# Antibody Fv variants against a Prevotellaceae phage protein

Target, a phage protein from Prevotellaceae: MKKIPTAITEAFAYEVERYGNHITYLGNRAGVDYYHFLYPEPMEIGFPEVYGYKNGSVVITTHEEAFELFALFIKD

Starting Fv, numbered sequentially along each chain: VH: EVQLEESGGGLVTPGGSLRLSCAASGYTSSNYLMSWVRQTPEKRLEWVAFIILPVNVLSYPDTVKGRFTISRDDAKNTLYLQMSSLQSEDTAMYYCTRDNLIGSGYWGRGTTLTVSS VL: QAVVTQESALTTSPGETVTLTCRSSTGAITTDNLVNWVQEKPDHLFTGLIGAINNRFAGVPVRFSGSLIGGKAALTITGAQTEDEAIYFCALFYNGHWVFGGGTKLTVL

Folding the sequences together gives this model.
């Protein structure tokens, strides 16, 4: 796995500080690299965030986009 | 084809505890959203818990938070709902569901919980 | 707590197009509400129809479609059939919580 962009690590700064770096590359779609966070224990939070990275910038996803990306890239 | 089979329902007095199980068969895929949903005697559907895998995120409505715990045993491909401090309002048919919100919407046949003194 | 409202009952005839609606007390429904539609047939047989507004689950007849119309979610049955007589529930996602509507009883005469 390539080095995680600093902007992505900063987008997950809260999670990284609390749980360590569990940022995981999800995949590339339409020129955007997507990342999510694999919590080390079950977490009661709102919705798992997915951030994209393109041209040095963070791309915010909707809940629908996040689930589409999960369905596309997470396999058994 | 995925099949979901709930078990563990029964009659419990108020304040009691019970664990529901949901065995999945057909295929071993459980990498998406799995949920417990209940239908009350008034025929209302109420969401009770979900877990999203592998990201390991779960959620409960305030009505069951602190009393119910959803969990999964990957080796057995089984979803659990541990319930405690049961009250009469928890009386319902409990369904296990598997759904990735974009694809499959499987429901089991349900297991009945009755909380009565 | 958000309240999700559906028609309590609708009647249609075989071959007709019927639309069931789902309304949120918090305002217009968006794609982030991840609207789901579920069908209940006799003896507690539940089948998921639609997820994420308009995504038909595998095995669901093409006559069922989902959409957003006028701030509401809609389930449209194009060319209703007698076996479509059932209770239809919608569910809306609110930042980690699901809320079901009260269900619409569809009668096909």
């Amino acid at each position: 796995m390539k080095k995680i962009p600093t902007a992505i690590t900063e987008a997950f700064a809260y999670e990284v500080e609390r749980y360590g770096n569990h940022i995981t590359y999800l995949g590339n779609r339409a020129g955007v690299d997507y990342y999510h966070f694999l919590y080390p224990e079950p977490m009661e939070i709102g919705f798992p965030e997915v951030y994209g990275y393109k041209n040095g910038s963070v791309v915010i996803t909707t809940h629908e986009e996040a689930f589409e990306l999960f369905a596309l890239f997470i396999k058994d | 084809e995925v099949q979901l089979e709930e078990s563990g329902g029964g009659l419990v007095t108020p304040g009691g505890s019970l664990r529901l199980s949901c065995a999945a068969s057909g295929y071993t895929s459980s990498n998406y959203l799995m949920s417990w949903v209940r239908q009350t005697p008034e025929k209302r559907l109420e969401w009770v818990a979900f877990i999203i895998l592998p990201v390991n995120v779960l959620s409960y409505p305030d009505t069951v938070k602190g009393r119910f715990t959803i969990s999964r045993d990957d080796a057995k491909n089984t979803l659990y709902l541990q319930m405690s401090s049961l009250q009469s309002e928890d009386t319902a048919m409990y369904y296990c569901t598997r759904d990735n919100l974009i694809g499959s919407g499987y429901w089991g046949r349900g297991t009945t919980l009755t909380v009565s003194s | 707590q958000a309240v999700v409202t559906q028609e309590s009952a609708l009647t249609t005839s075989p071959g007709e197009t019927v639309t069931l609606t789902c309304r949120s007390s918090t305002g217009a429904i968006t794609t982030d509400n991840l609207v789901n539609w579920v069908q209940e047939k006799p003896d507690h047989l539940f089948t998921g129809l639609i997820g994420a507004i308009n995504n038909r689950f595998a095995g669901v007849p093409v006559r069922f479609s989902g959409s957003l119309i006028g701030g509401k979610a809609a389930l449209t049955i194009t060319g209703a059939q007698t076996e479509d007589e059932a209770i239809y529930f919608c569910a809306l996602f609110y930042n980690g919580h699901w809320v079901f509507g009260g269900g619409t009883k569809l009668t096909v005469l």

All structures and binding effects described here were computed, and none was measured.

## Heavy p.Ile102Leu

Introduced into the starting binder, heavy p.Ile102Leu gave a predicted affinity that was conserved. In CDR-H3, leucine kept isoleucine's contact with target Phe67 and added Glu68, while heavy Val55 lost target His36. Either greasy side chain apparently suited this helical surface. The starting design remained the current lead.

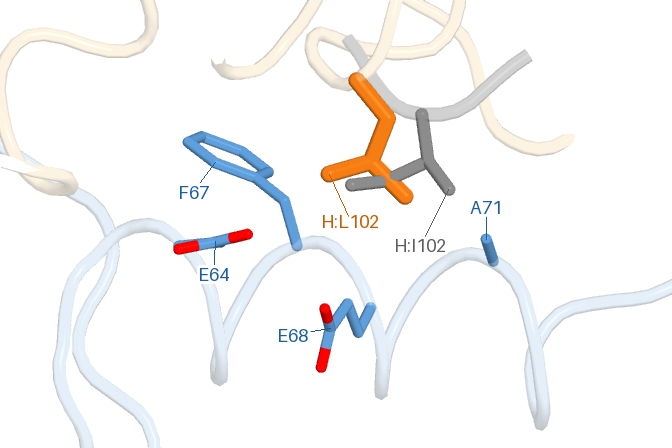
Heavy p.Ile102Leu near target Phe67 and Glu68, with the old side chain gray, the new one orange and target residues blue. These views use one predicted model apiece and draw its polar contacts as dashes; the discussion ignores those that don't recur across predictions.

## Heavy p.Ser30Lys, p.Val57Trp and p.Leu58Val

According to the model, these three edits together likely had no effect on binding, and they were dropped. In CDR-H1, Lys30 made a backbone hydrogen bond to target Asp76, which serine had only grazed. In CDR-H2, Trp57 gave up target Tyr39 but gained Gly46, Phe47 and a hydrogen bond to the Ile45 backbone. Val58 kept the backbone pairing with target Met43 but lost Pro42. Heavy Ile52 and Val55 also shed contacts, so gains and losses may have cancelled.

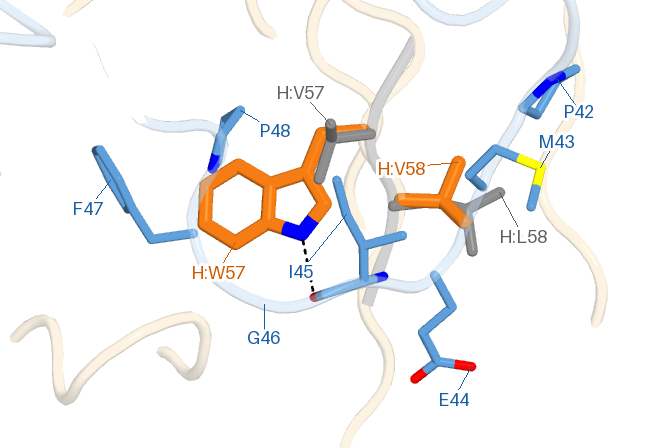
Heavy p.Val57Trp and p.Leu58Val beside target Pro42 through Pro48.

## Light p.Leu34Gly

For predicted binding, light p.Leu34Gly was harmful and was not kept. This CDR-L1 leucine had rested against target His63, Glu64 and Phe67, and the variant could not be placed reliably. Glycine probably removed useful nonpolar contact and loosened the loop.

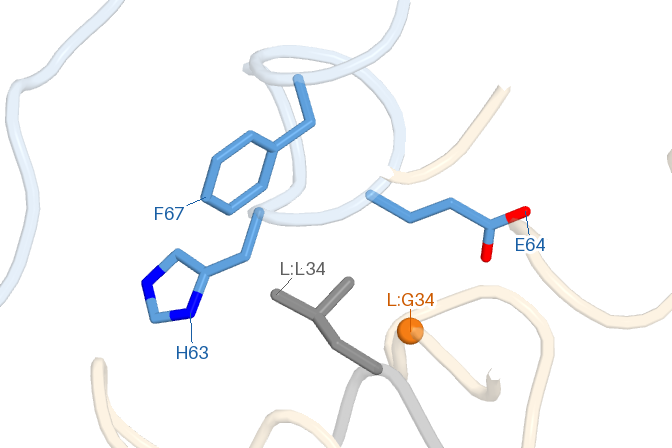
Light p.Leu34Gly near target His63, Glu64 and Phe67.

## Light p.Asp32Tyr

Carrying light p.Asp32Tyr, the binder was expected to attach less firmly, so the current lead stood. Asp32, in CDR-L1, had lain against target His63 and hydrogen-bonded to its backbone. No dependable pose emerged with tyrosine, which probably could not replace a compact carboxylate at the start of a helix.

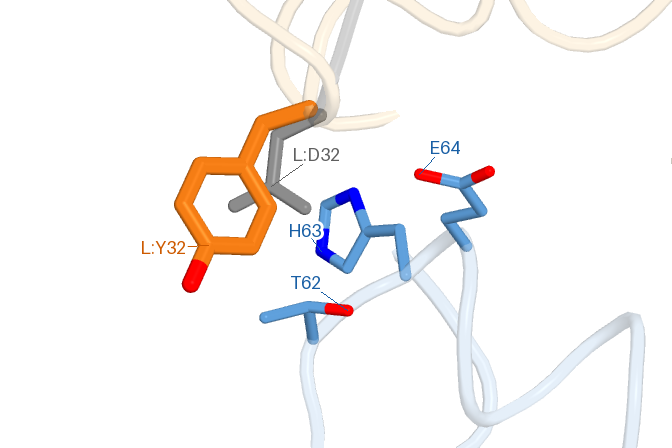
Light p.Asp32Tyr laid onto the earlier pose, near target Thr62, His63 and Glu64.

## Heavy p.Ile52Asp, p.Asn56Arg and p.Asn100His

These edits gave a compromised predicted affinity and were discarded. In CDR-H2, Ile52 had contacted target Pro48 and Phe67, while Asn56 had nestled against Tyr39, Glu41 and Pro42 and hydrogen-bonded to the Tyr39 and Met43 backbones. Asn100, in CDR-H3, had only brushed target Ala71. The variant's pose was uncertain. A charge on the nonpolar patch or the loss of asparagine's fit could have been responsible.

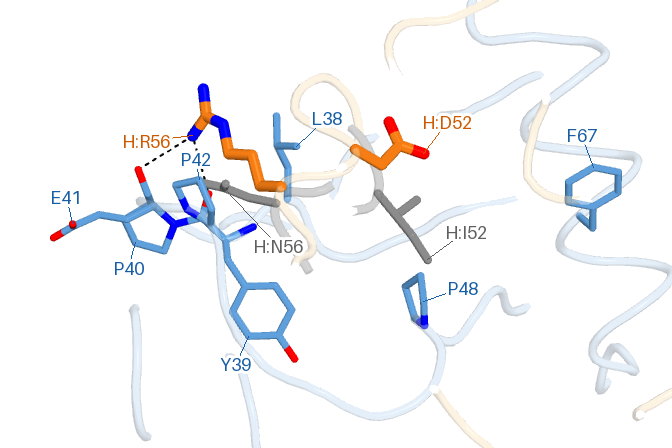
Heavy p.Asn56Arg and p.Ile52Asp near target Tyr39, Pro42, Pro48 and Phe67.

## Heavy p.Pro54Ala

The model indicated that heavy p.Pro54Ala likely enhanced binding, and this variant became the current lead. Like proline, alanine at this CDR-H2 position touched target Ile74. Elsewhere, light Asp32 gained a backbone hydrogen bond to target His63 and light Ala52 reached Glu64, while heavy Val55 lost target Leu38 and heavy Tyr60 lost Glu44. Releasing proline's backbone constraint may have let the Fv settle differently.

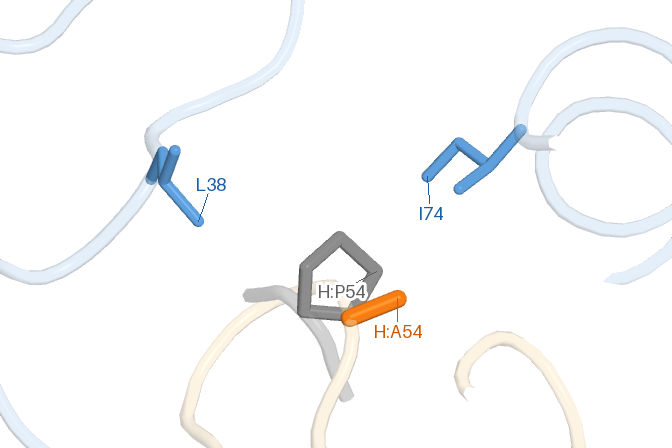
Heavy p.Pro54Ala near target Leu38 and Ile74.

## Heavy p.Leu101Tyr

For modelled binding, heavy p.Leu101Tyr was inconsequential and was left out. The CDR-H3 tyrosine kept leucine's contact with target Phe67 and extended to Ala71. There seemed to be room for a ring, but little reward for it.

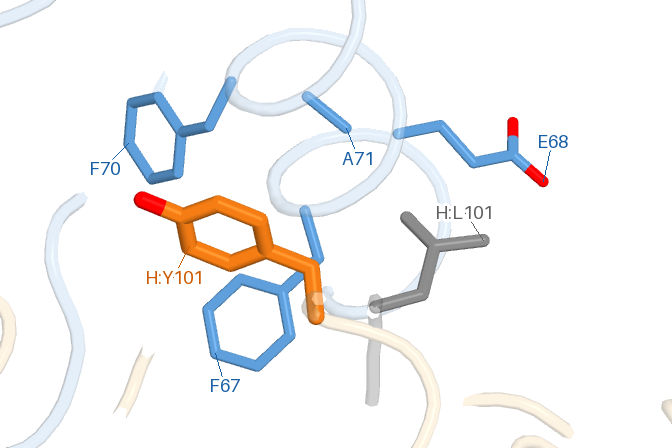
Heavy p.Leu101Tyr near target Phe67 and Ala71.

## Heavy p.Ile52Tyr

With heavy p.Ile52Tyr, the binder was predicted to attach more firmly, making this the current lead. Isoleucine had by then touched only target Phe67, whereas tyrosine reached both Phe67 and Phe70. Its broad ring plausibly covered these aromatic residues, a helical turn apart, more fully.

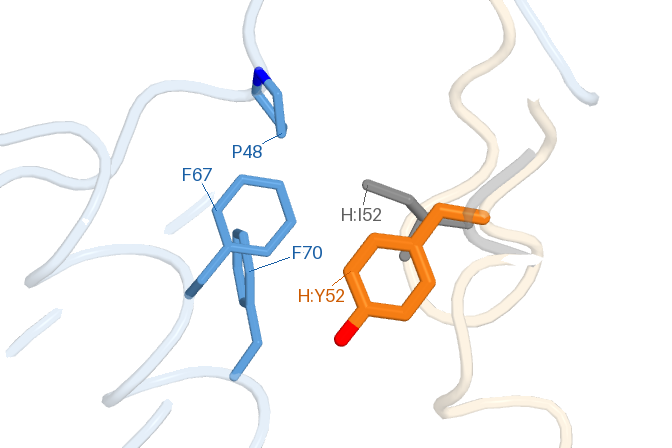
Heavy p.Ile52Tyr near target Pro48, Phe67 and Phe70.

## Heavy p.Leu101Ala

Heavy p.Leu101Ala left the computed affinity about the same and was not adopted. Alanine still touched target Phe67, although heavy Leu33 no longer did. Taken with the tyrosine result, this suggested that side-chain size mattered little here.

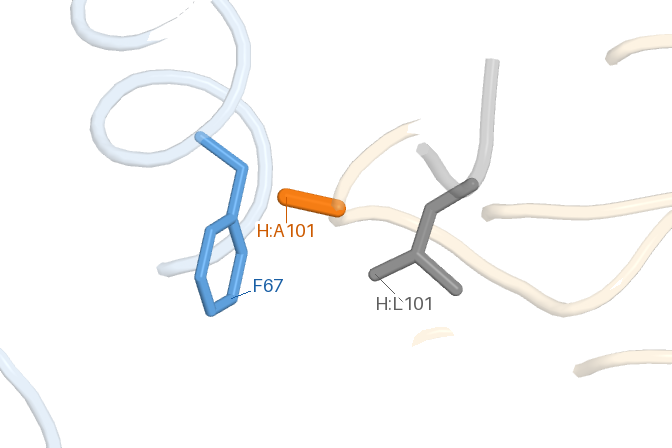
Heavy p.Leu101Ala beside target Phe67, with the old binder laid onto the new pose.

## Heavy p.Tyr52Asp and p.Asn56Arg

By the model's account, this pair likely diminished binding greatly, and the current lead was unchanged. The edits removed Tyr52 from target Phe67 and Phe70, and Asn56 from its site by the Tyr39 backbone. Again no reliable pose was found. The pair was therefore unfavorable even without heavy p.Asn100His, though neither edit was tested alone.

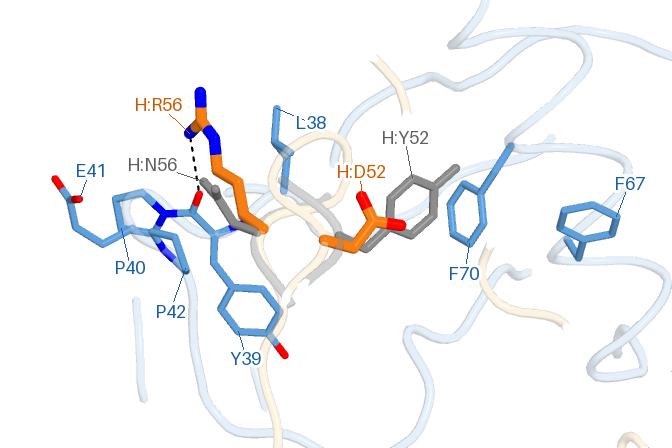
Heavy p.Asn56Arg and p.Tyr52Asp near target Tyr39, Pro42, Phe67 and Phe70.

## Heavy p.Leu33Ile and light p.His97Lys

For predicted binding, these two edits were beneficial, and both entered the current lead. Heavy Ile33, in CDR-H1, met target Phe67 as leucine had. Light position 97, in CDR-L3, made no lasting target contact with either side chain. The contacts did not explain the gain or show which edit supplied it.

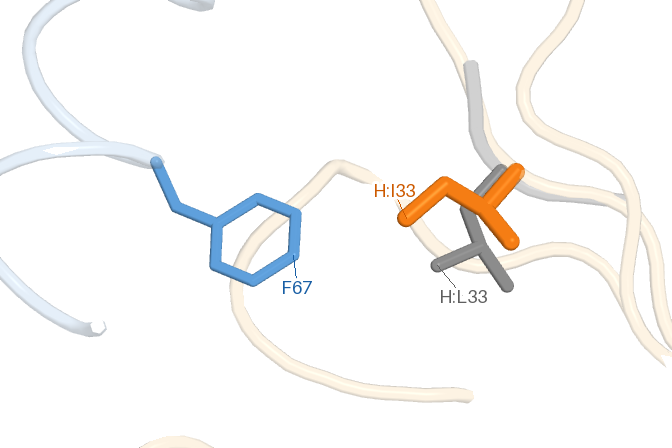
Heavy p.Leu33Ile beside target Phe67.

## Light p.Val35Ala

Carrying light p.Val35Ala, the binder was expected to attach about as firmly, so valine stayed. Neither residue at this CDR-L1 position engaged the target consistently. Neighboring light Leu34 lost its contact with target His63, apparently at little cost.

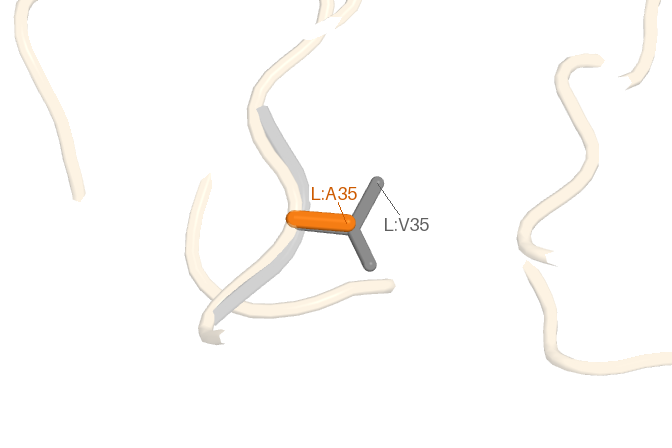
Light p.Val35Ala, with no target residue close enough to be drawn.

## Heavy p.Ile33Tyr and p.Asn56Pro

Together these edits severely compromised the predicted affinity and were discarded. Tyr33 lost isoleucine's contact with target Phe67. Pro56 kept the backbone bond to target Met43 but lost Glu41 and the hydrogen bond to the Tyr39 backbone, which proline cannot donate. Heavy Val55 paired with target Tyr39 instead and light Thr31 reached Glu64, but heavy Asn31 lost its bond to the target Phe70 backbone and Val55 left His36. Either edit could have caused the drop.

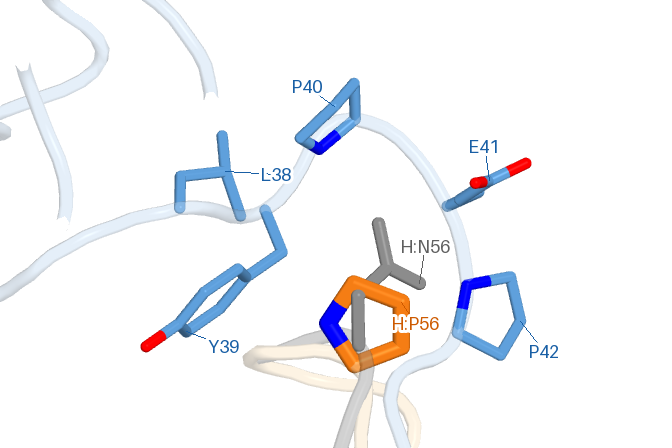
Heavy p.Asn56Pro near target Tyr39, Glu41 and Pro42.

## Heavy p.Thr28Pro, p.Leu53Met and p.Gly105Asp

The model suggested that this trio likely enhanced binding, and it was carried into the current lead. Flexible Met53, in CDR-H2, settled against target Pro42, which leucine had only skimmed. Position 28 in CDR-H1 still just grazed target Asp76, and position 105 in CDR-H3 still had no steady contact. Heavy Leu58 gained a backbone bond with target Gly46, and light Thr31 touched and hydrogen-bonded to Glu64, while light Leu34 lost His63. Closer seating may have helped, but no single edit could be credited.

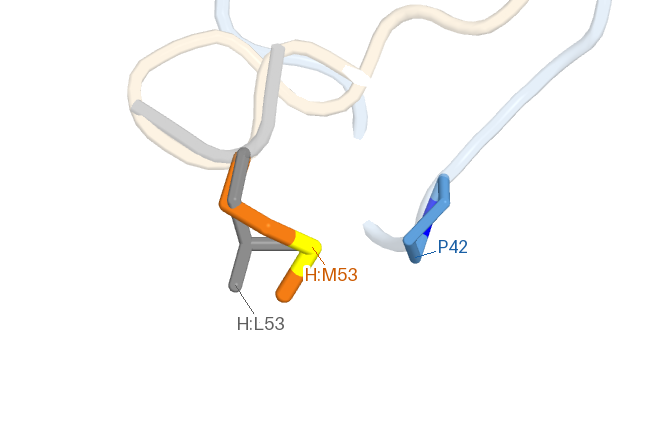
Heavy p.Leu53Met beside target Pro42.

## Heavy p.Tyr52Arg and p.Ser59Gly with light p.Asp32Ser

For computed binding, this combination was very harmful and was not kept. Heavy Tyr52 had rested on target Phe70, heavy Ser59 in CDR-H2 had lightly touched Glu44 and Gly46, and light Asp32 had bonded to the His63 and Glu64 backbones. The variant had no trustworthy pose. Losing the ring, the carboxylate or both was a plausible cause.

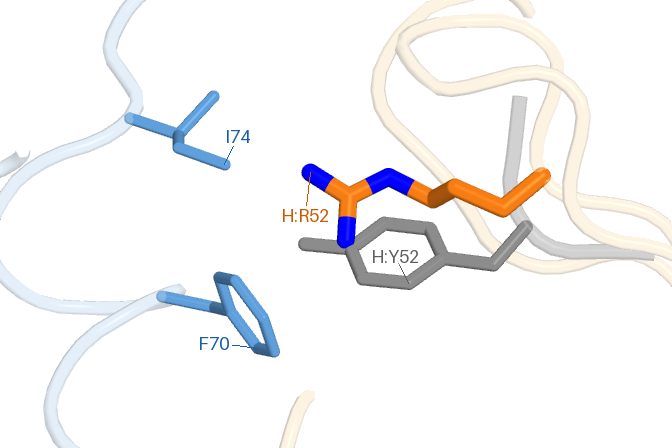
Heavy p.Tyr52Arg laid onto the earlier pose, near target Phe70 and Ile74.

## Light p.Asp32Asn

With light p.Asp32Asn, the binder was predicted to attach far less firmly, and aspartate was retained. Asparagine lost the bonds to the target His63 and Glu64 backbones and only brushed Thr62 and Glu64. Light Thr31 also lost its bond to target Glu64, and heavy Leu58 its backbone bonds with Ile45 and Gly46. Because the two side chains are similar in size, charge probably mattered: a carboxylate suits the exposed backbone NH groups at the start of a helix.

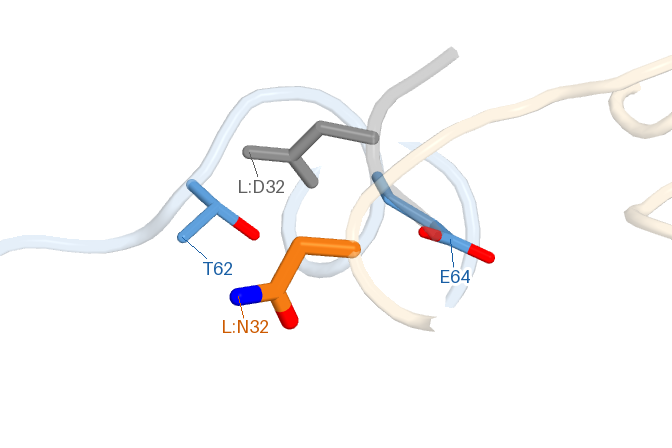
Light p.Asp32Asn near target Thr62 and Glu64, with the old binder laid onto the new pose.

## The best design and what the predictions favored

The best design carried heavy p.Thr28Pro, p.Leu33Ile, p.Ile52Tyr, p.Leu53Met, p.Pro54Ala and p.Gly105Asp, plus light p.His97Lys. Its predicted binding was far better than the starting design's, with moderate confidence in the modelled interface.

Final Fv: VH: EVQLEESGGGLVTPGGSLRLSCAASGYPSSNYIMSWVRQTPEKRLEWVAFIYMAVNVLSYPDTVKGRFTISRDDAKNTLYLQMSSLQSEDTAMYYCTRDNLIGSDYWGRGTTLTVSS VL: QAVVTQESALTTSPGETVTLTCRSSTGAITTDNLVNWVQEKPDHLFTGLIGAINNRFAGVPVRFSGSLIGGKAALTITGAQTEDEAIYFCALFYNGKWVFGGGTKLTVL

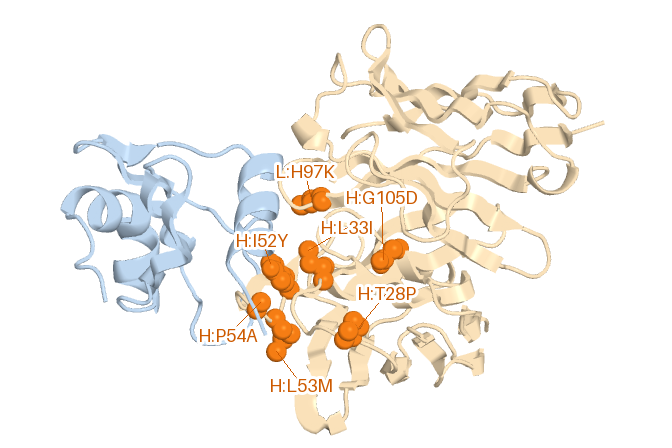
The final complex, with the target pale blue, the binder pale orange and side chains that differ from the start as orange spheres.

The predictions favored nonpolar cover for target Phe67, Phe70 and Ile74, with an aromatic residue at heavy 52, aliphatic ones at heavy 33 and light 34, and alanine over proline at heavy 54. Along the target loop from Tyr39 to Pro48, the favored design paired backbones through heavy Asn56 and Leu58 and set Met53 against Pro42. At target His63 and Glu64, the preference was for aspartate at light 32. Heavy 101 and 102 tolerated the swaps tried, and extra contacts there brought no predicted gain.

The predictions argued against glycine at light 34 and against replacing light Asp32, even with asparagine. They also disfavored charged residues at heavy 52, tyrosine at heavy 33 and replacing heavy Asn56, although those edits were tested only in combinations.